User: What surface does this nanobody cover on its target, the addiction module toxin RelE from Alphaproteobacteria?

Target: MPWRVRFEERAKKDMKRIGSVDRERIARFIRDRIVNRSDPREIGEALAGPFSGYWKYRIGDYRIIAAIEDEVVTVVVVRIGNRREVYR

Starting nanobody: QVQLVESGGGLVQAGGSLRLSCAASGFTVSDVSIWWYRQAPGKEREWVAAIFDVGDLTWYADSVKGRFTISRDNAKNTVYLQMNSLKPEDTAVYYCNVLAPGRGGRSEDYWGQGTQVTVSA

Structure prediction before any mutation:
């Protein structure tokens, strides 16, 4: 089963603040690079401290913060933003 | 209780069209991502289309792009898969799937029973 994607409420709000061109670029990255592989962690960076258990991905100046739910083969996007905003 | 019921399948000639419905109860379709999958006899279940509640973002498998359209009707709490220019290769049981936050916020996975689509040459 290919990996599925779900957006948490905060990530939905993050996406609404991003212009449509960048939203499409980010969505294509998630589809083509993150979930189109056997393990979405392969191109991600594990986070530590208060974000322990989450993963980070980079798209130009944007960052994606996600949780990986193996039991349901799902990537849960929790935040999207530039590198200064995504940790707030 | 969360339920998904697919309908709209049937027998159609190649080049024809069908609209599948995925009627939801127990949650609101605009709050979650909805996925369509299909499974032909002897093959693995494959992804077909998805619609998200993020700006109505939609994704399609390459094999169906330009022919299939996913949409939702929030008033009827239903997601549709409009299938045009059907080919015999589209013959399969079609399933809708929902990923929703469950208790504690972790995702829960719900599937419908499926609806058969058969495309004759």
């Amino acid at each position: 089963m290919p990996w599925r994607v779900r957006f948490e409420e905060r990530a939905k709000k993050d996406m609404k603040r991003i212009g449509s061109v960048d939203r499409e670029r980010i969505a294509r990255f998630i589809r083509d690079r993150i979930v189109n592989r056997s393990d979405p962690r392969e191109i991600g960076e594990a986070l530590a401290g208060p974000f322990s258990g989450y993963w980070k991905y980079r798209i130009g100046d944007y960052r994606i913060i996600a949780a990986i739910e193996d039991e349901v083969v799902t990537v849960v996007v929790v935040r999207i933003g530039n590198r200064r905003e995504v940790y707030r | 209780q969360v339920q998904l019921v697919e309908s709209g399948g049937g027998l159609v000639q190649a080049g024809g069209s069908l609209r599948l419905s995925c009627a939801a109860s127990g949650f609101t379709v605009s709050d979650v991502s909805i996925w369509w999958y299909r499974q032909a006899p002897g093959k693995e279940r494959e992804w077909v289309a998805a619609i998200f509640d993020v700006g109505d973002l939609t994704w399609y498998a390459d094999s169906v792009k330009g022919r299939f359209t996913i949409s939702r009707d929030n008033a009827k709490n239903t997601v549709y898969l409009q299938m045009n220019s059907l080919k015999p290769e589209d013959t399969a049981v079609y399933y809708c799937n929902v990923l929703a936050p469950g208790r504690g916020g972790r995702s829960e996975d719900y599937w419908g029973q499926g609806t058969q689509v058969t495309v004759s040459a």

Expert: It covers RelE's N-terminal strand around R4 to F7, helical residues including K12, M15 and A27, and E69 on another strand. Numbering runs sequentially along each chain, without an antibody scheme. All structures and binding effects here are computed, not measured.

User: The binder's D109, in CDR3, forms a salt bridge with target R4. Hypothetically, would D109→W make binding worse or better?

Expert: Far worse, as predicted. No reliable pose emerges; tryptophan may be too bulky here.

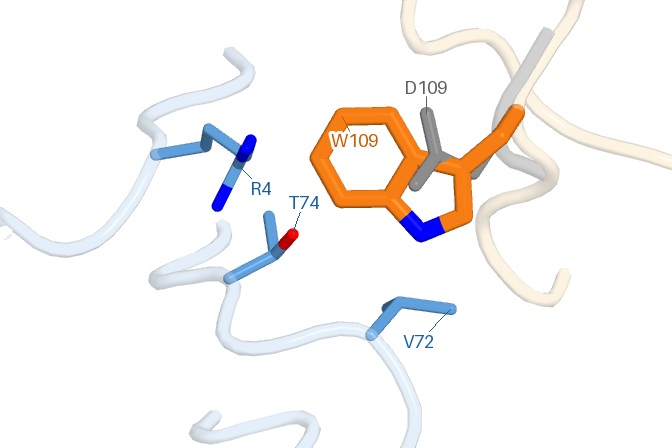
D109→W near target R4, V72 and T74, with the old side chain gray, the new one orange and target residues blue. Each close-up shows one of several predicted models, with close polar atoms joined by dashes; only those that persist from model to model count as bonds in the text.

User: S33 in CDR1 hydrogen-bonds to the target's V5 backbone. Is S33→I an improvement?

Expert: No, a predicted regression. Isoleucine rests against target V5 and F7 but cannot make that bond, and binder D53 loses its salt bridge to target K12. A small polar group seems better suited to this strand edge.

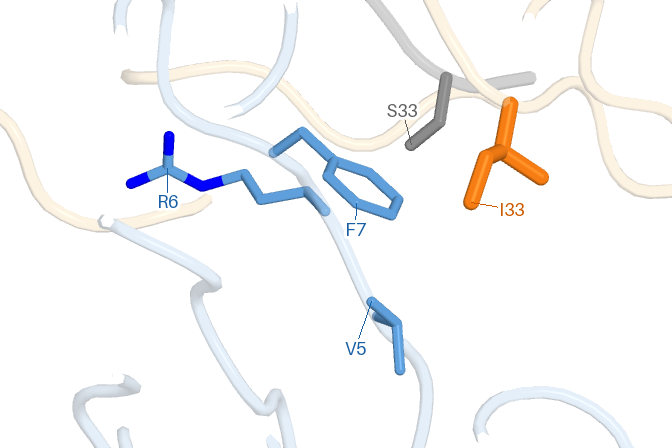
S33→I beside target V5, R6 and F7.

User: L99 in CDR3 lies against target R4. Is L99→D a stronger binder than the baseline, or weaker?

Expert: Much weaker in the model, with no dependable pose. Despite the attractive charge, arginine's hydrocarbon stem may need a nonpolar neighbor.

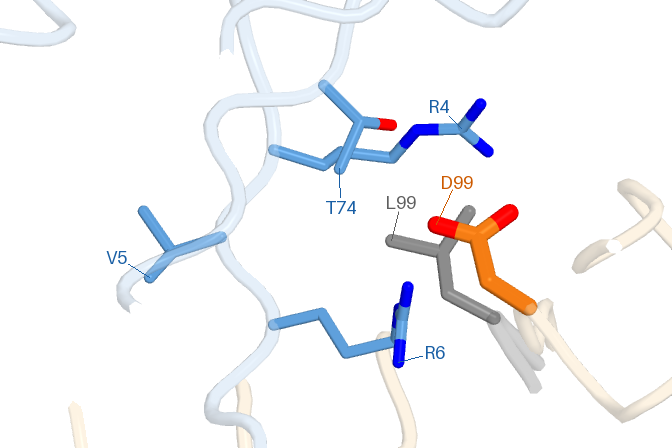
L99→D overlaid on the earlier pose, near target R4, R6 and T74.

User: W35 in CDR1 covers target R4 and V5, while G105 in CDR3 hydrogen-bonds through its backbone to target R6. Would W35→E with G105→Y hurt or help?

Expert: The pair is predicted to hurt. Both new side chains only graze the target. Lost packing and the lost bond could each contribute.

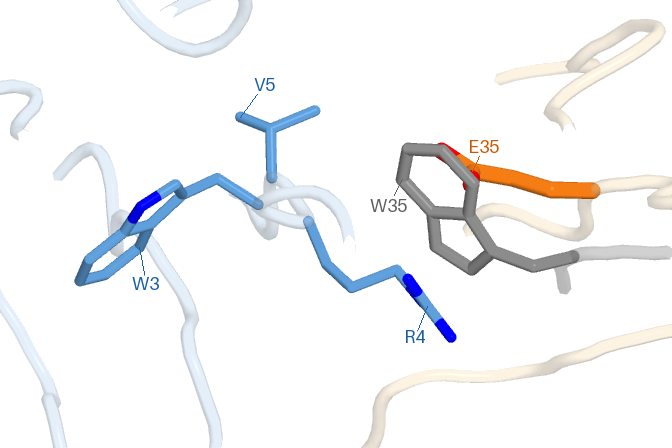
W35→E beside target W3, R4 and V5.

User: Does D109→Q, replacing the aspartate paired with target R4, improve binding?

Expert: Yes, a predicted improvement, and it becomes the baseline. Glutamine hydrogen-bonds to R4, and binder L57 gains contact with target F7, though binder D31 loses its bond to target K12. A charge is apparently unnecessary at 109.

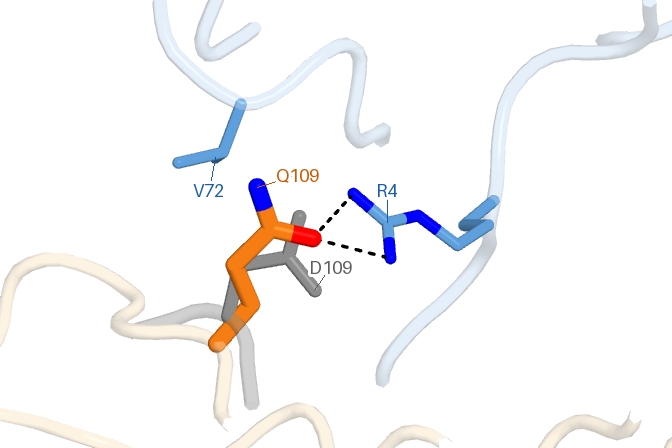
D109→Q near target R4 and V72.

User: L99 now contacts target R4 and R6, and G105 brushes R6. Is L99→T with G105→A stronger or weaker?

Expert: Far weaker, by prediction. Threonine touches target T74 instead of the arginines, and alanine adds little. Uncovering the arginine stems may be costly, though neither mutation is isolated.

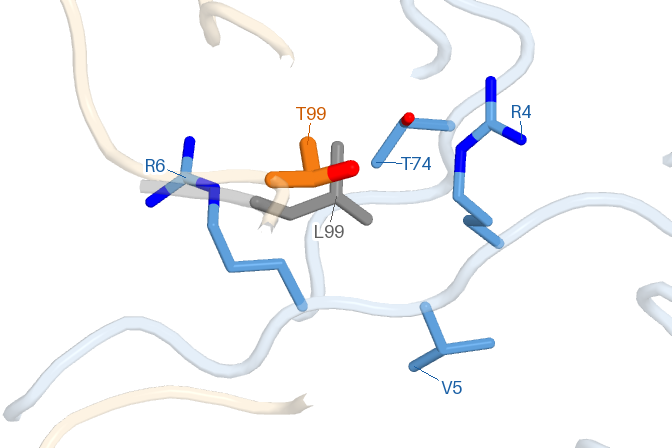
L99→T among target R4, V5, R6 and T74.

User: Would W35→E alone, replacing the ring over target R4 and V5, be worse or better?

Expert: Worse, in the prediction. Glutamate forms a salt bridge with R4, but V5 loses contact with binder positions 35 and 59, and binder Q109's bond to R4 disappears. The ion pair seems a poor substitute for broad aromatic packing.

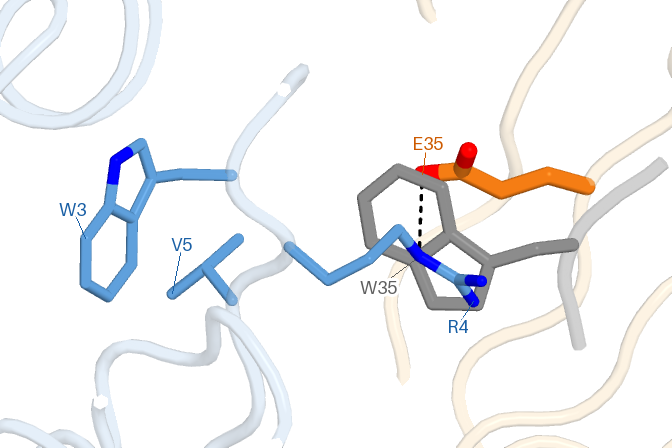
W35→E near target W3, R4 and V5.

User: F52 in CDR2 sits on target V5 and F7, and P101 in CDR3 on target R6. Is F52→Q with P101→N an improvement?

Expert: No, a large predicted regression. Glutamine keeps only F7, and asparagine scarcely reaches R6. A polar amide probably suits the greasy V5/F7 patch poorly, but either mutation could be responsible.

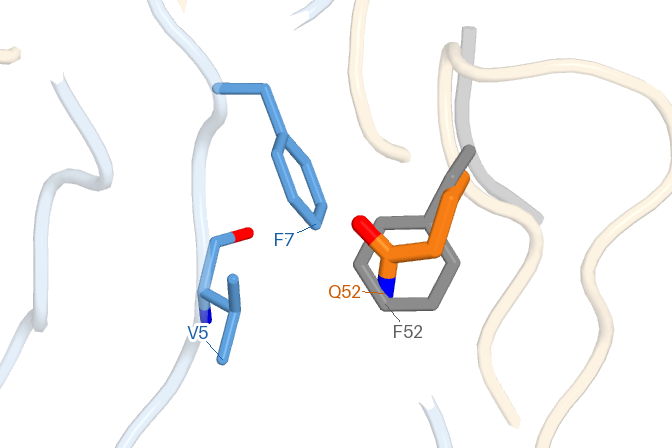
F52→Q beside target V5 and F7.

User: In this baseline, S33 only skims target V5, and G105 target R6. Is S33→A with G105→R stronger or weaker?

Expert: Much weaker, as modelled. The pose shifts, with alanine still skimming V5 and arginine hardly meeting target E69. These faint contacts don't explain so large a drop.

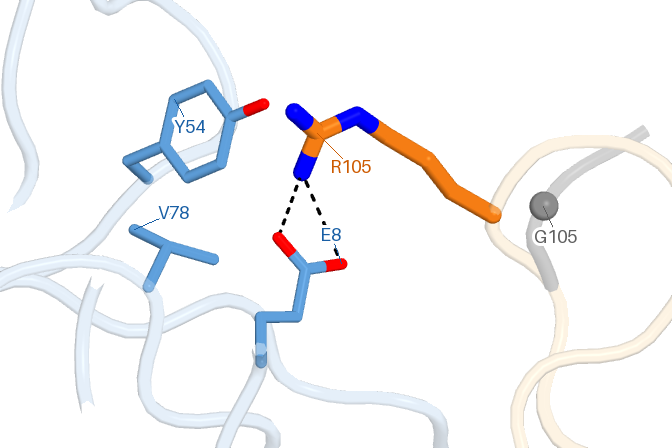
G105→R with target E8, Y54 and V78.

User: L57 in CDR2 touches target F7 and A27, and L99 target R4 and R6. Would L57→K with L99→V be worse or better?

Expert: Far worse, the model suggests. Lysine gains a salt bridge with target E24 but leaves F7, while valine keeps only R4. Reduced nonpolar contact may outweigh the new ion pair.

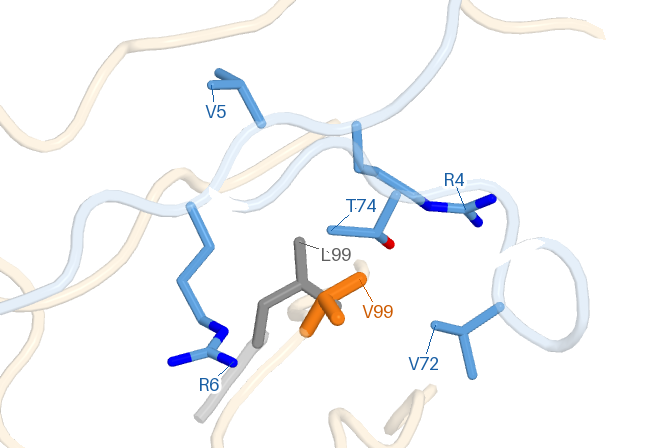
L99→V among target R4, V5, R6, V72 and T74.

User: V54 in CDR2 nestles against target F7, K12 and M15. N97 in CDR3 hydrogen-bonds to target R4, and L99 covers R4 and R6. Do V54→D, N97→D and L99→Y improve binding?

Expert: No, the predicted regression is large, without a credible pose. Burying aspartate beside F7 and M15 is one possible cause.

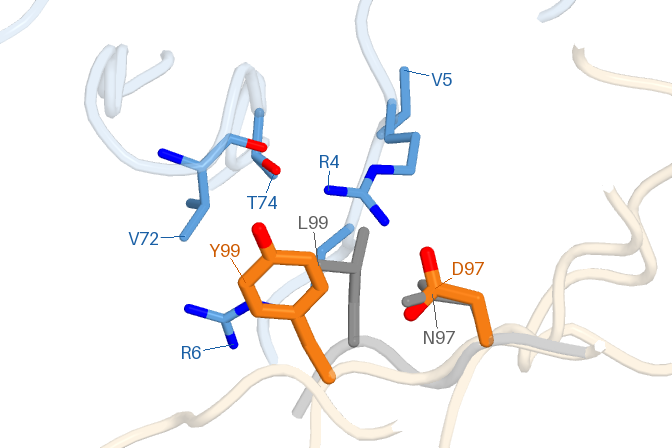
L99→Y and N97→D overlaid on the earlier pose, near target R4, R6 and T74.

User: F52 contacts target V5 and F7, N97 bonds to target R4, and P101 meets target R6. Is a design with F52→I, N97→L and P101→R stronger or weaker?

Expert: Stronger, by prediction, so all three enter the baseline. Isoleucine keeps the hydrophobic patch, leucine lies along R4, and arginine forms a salt bridge with target E8, despite sitting against positively charged R6. Binder S33 and D53 also gain bonds to the target's backbone. A snugger fit along the strand may explain it, but no single mutation can be credited.

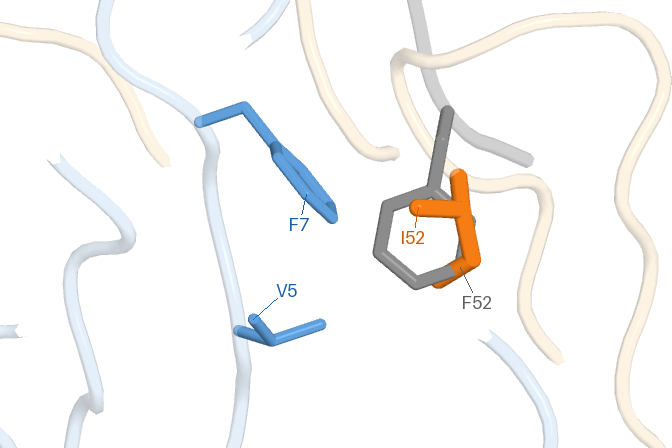
F52→I beside target V5 and F7.

User: In CDR3, A100 grazes target R6, R101 pairs with target E8, and S107 hydrogen-bonds to target R6 and E69. Would A100→S, R101→D and S107→D hurt or help?

Expert: They are predicted to hurt badly, leaving the pose uncertain. The aspartates might be repelled by E8 and E69.

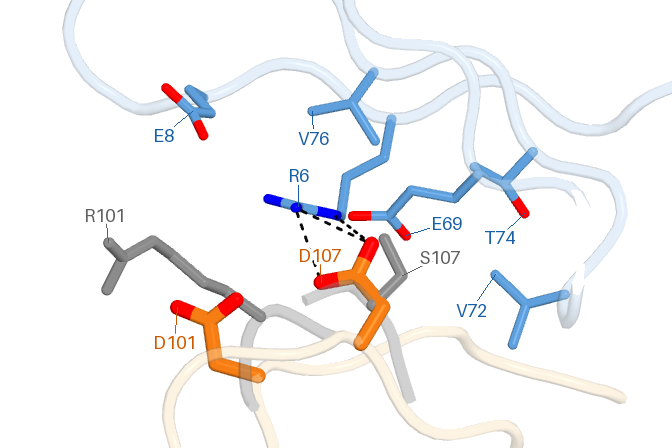
S107→D and R101→D near target R6, E8 and E69.

User: D31 in CDR1 bonds through its backbone to target K12, D53 in CDR2 to K12 and the F7 backbone, and S107 to target R6 and E69. Are D31→P, D53→S and S107→A an improvement?

Expert: No, a steep predicted regression, with no trustworthy pose. Proline constrains the loop, serine lacks aspartate's charge and alanine has no hydroxyl, so several polar anchors may fail together.

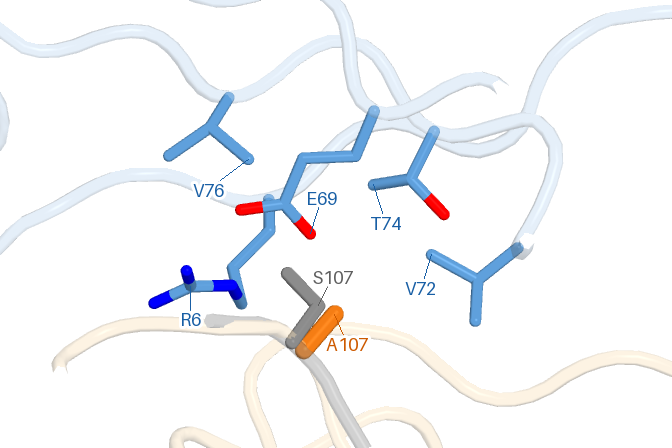
S107→A near target R6, E69 and T74.

User: S33 bonds to the target's V5 backbone, and L99 rests on target R4. Is S33→G with L99→H stronger or weaker?

Expert: Far weaker in the model, which finds no convincing placement. Losing serine's hydroxyl or leucine's nonpolar contact could be responsible.

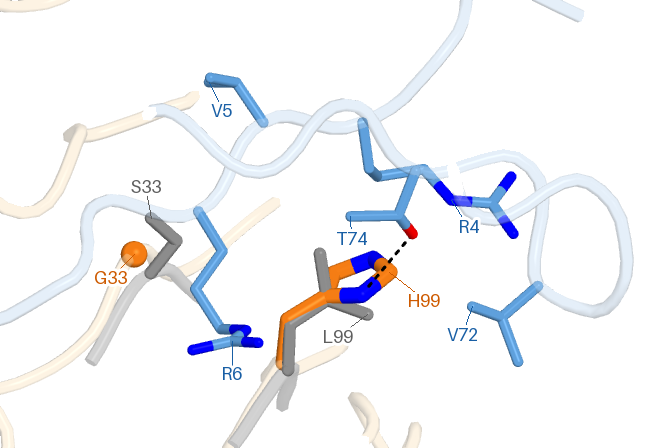
L99→H and S33→G near target R4, V5 and R6.

User: D31's backbone bonds to target K12, and L57 touches target A27. Would D31→G with L57→F be worse or better?

Expert: Better, as computed, and both join the baseline. Glycine retains the backbone bond, while phenylalanine spreads across target R23, E24 and A27. Wider coverage of that helix is a plausible reason, though the mutations aren't separated.

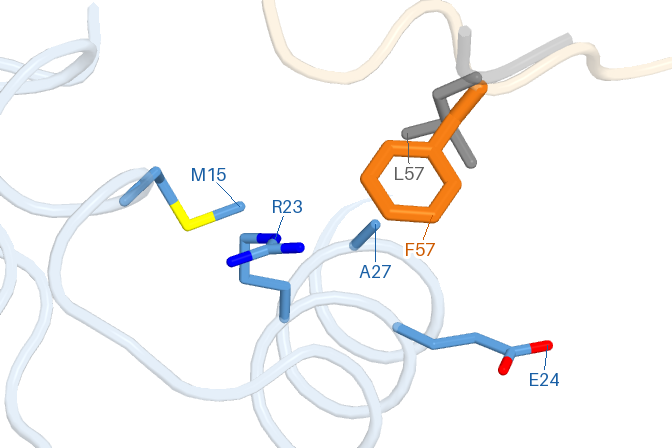
L57→F near target M15, R23, E24 and A27.

User: G31 holds that backbone bond to target K12. Is G31→A an improvement?

Expert: No; predicted binding is neither better nor worse, so glycine stays. The bond persists, probably because it needs no side chain.

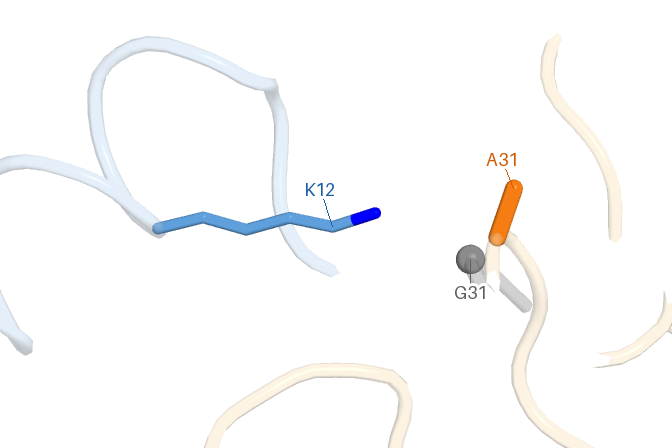
G31→A beside target K12.

User: V54 contacts target F7, K12 and M15, while Q109 bonds to target R4 and touches V72. Is V54→I with Q109→V stronger or weaker?

Expert: Neither; it is predicted to bind equivalently, and the baseline stands. Isoleucine keeps valine's partners, and V109 keeps V72 without the R4 bond. That bond may be dispensable, unless the two effects cancel.

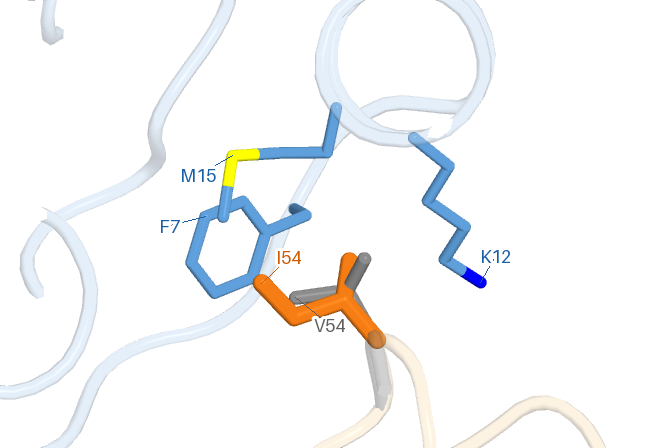
V54→I against target F7, K12 and M15.

User: Which design is best overall?

Expert: The one carrying D31→G, F52→I, L57→F, N97→L, P101→R and D109→Q. It is predicted to bind far better than the start, with a confidently modelled interface.

Final nanobody: QVQLVESGGGLVQAGGSLRLSCAASGFTVSGVSIWWYRQAPGKEREWVAAIIDVGDFTWYADSVKGRFTISRDNAKNTVYLQMNSLKPEDTAVYYCLVLARGRGGRSEQYWGQGTQVTVSA

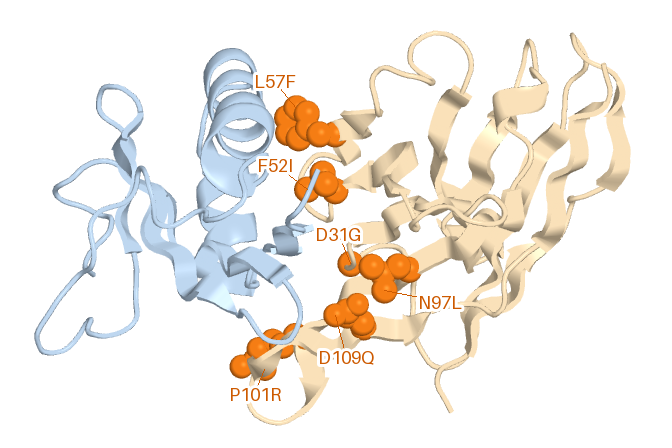
The final complex, with the target pale blue, the binder pale orange and side chains that differ from the start as orange spheres.

User: What does this target want from a binder?

Expert: The predictions favor nonpolar cover along RelE's N-terminal strand, secured by hydrogen bonds. Binder W35, L97 and L99 cover target R4, hydrophobic residues at 52 and 54 meet target F7, and F57 lies on the helix at target A27. Binder S33 and D53 bond to the strand's backbone, S107 links target R6 and E69, and R101 reaches target E8. Some of these preferences rest only on combined mutations.

Binder position 31 tolerates glycine or alanine, and 109 appears to suit a modest, uncharged side chain. The predictions argue against tryptophan at 109, isoleucine at 33, and replacing L99 or G105, although the glycine is only changed alongside other residues. They also discourage trading packing for charge: acids at 35 and 99 fare poorly even beside the target's arginines.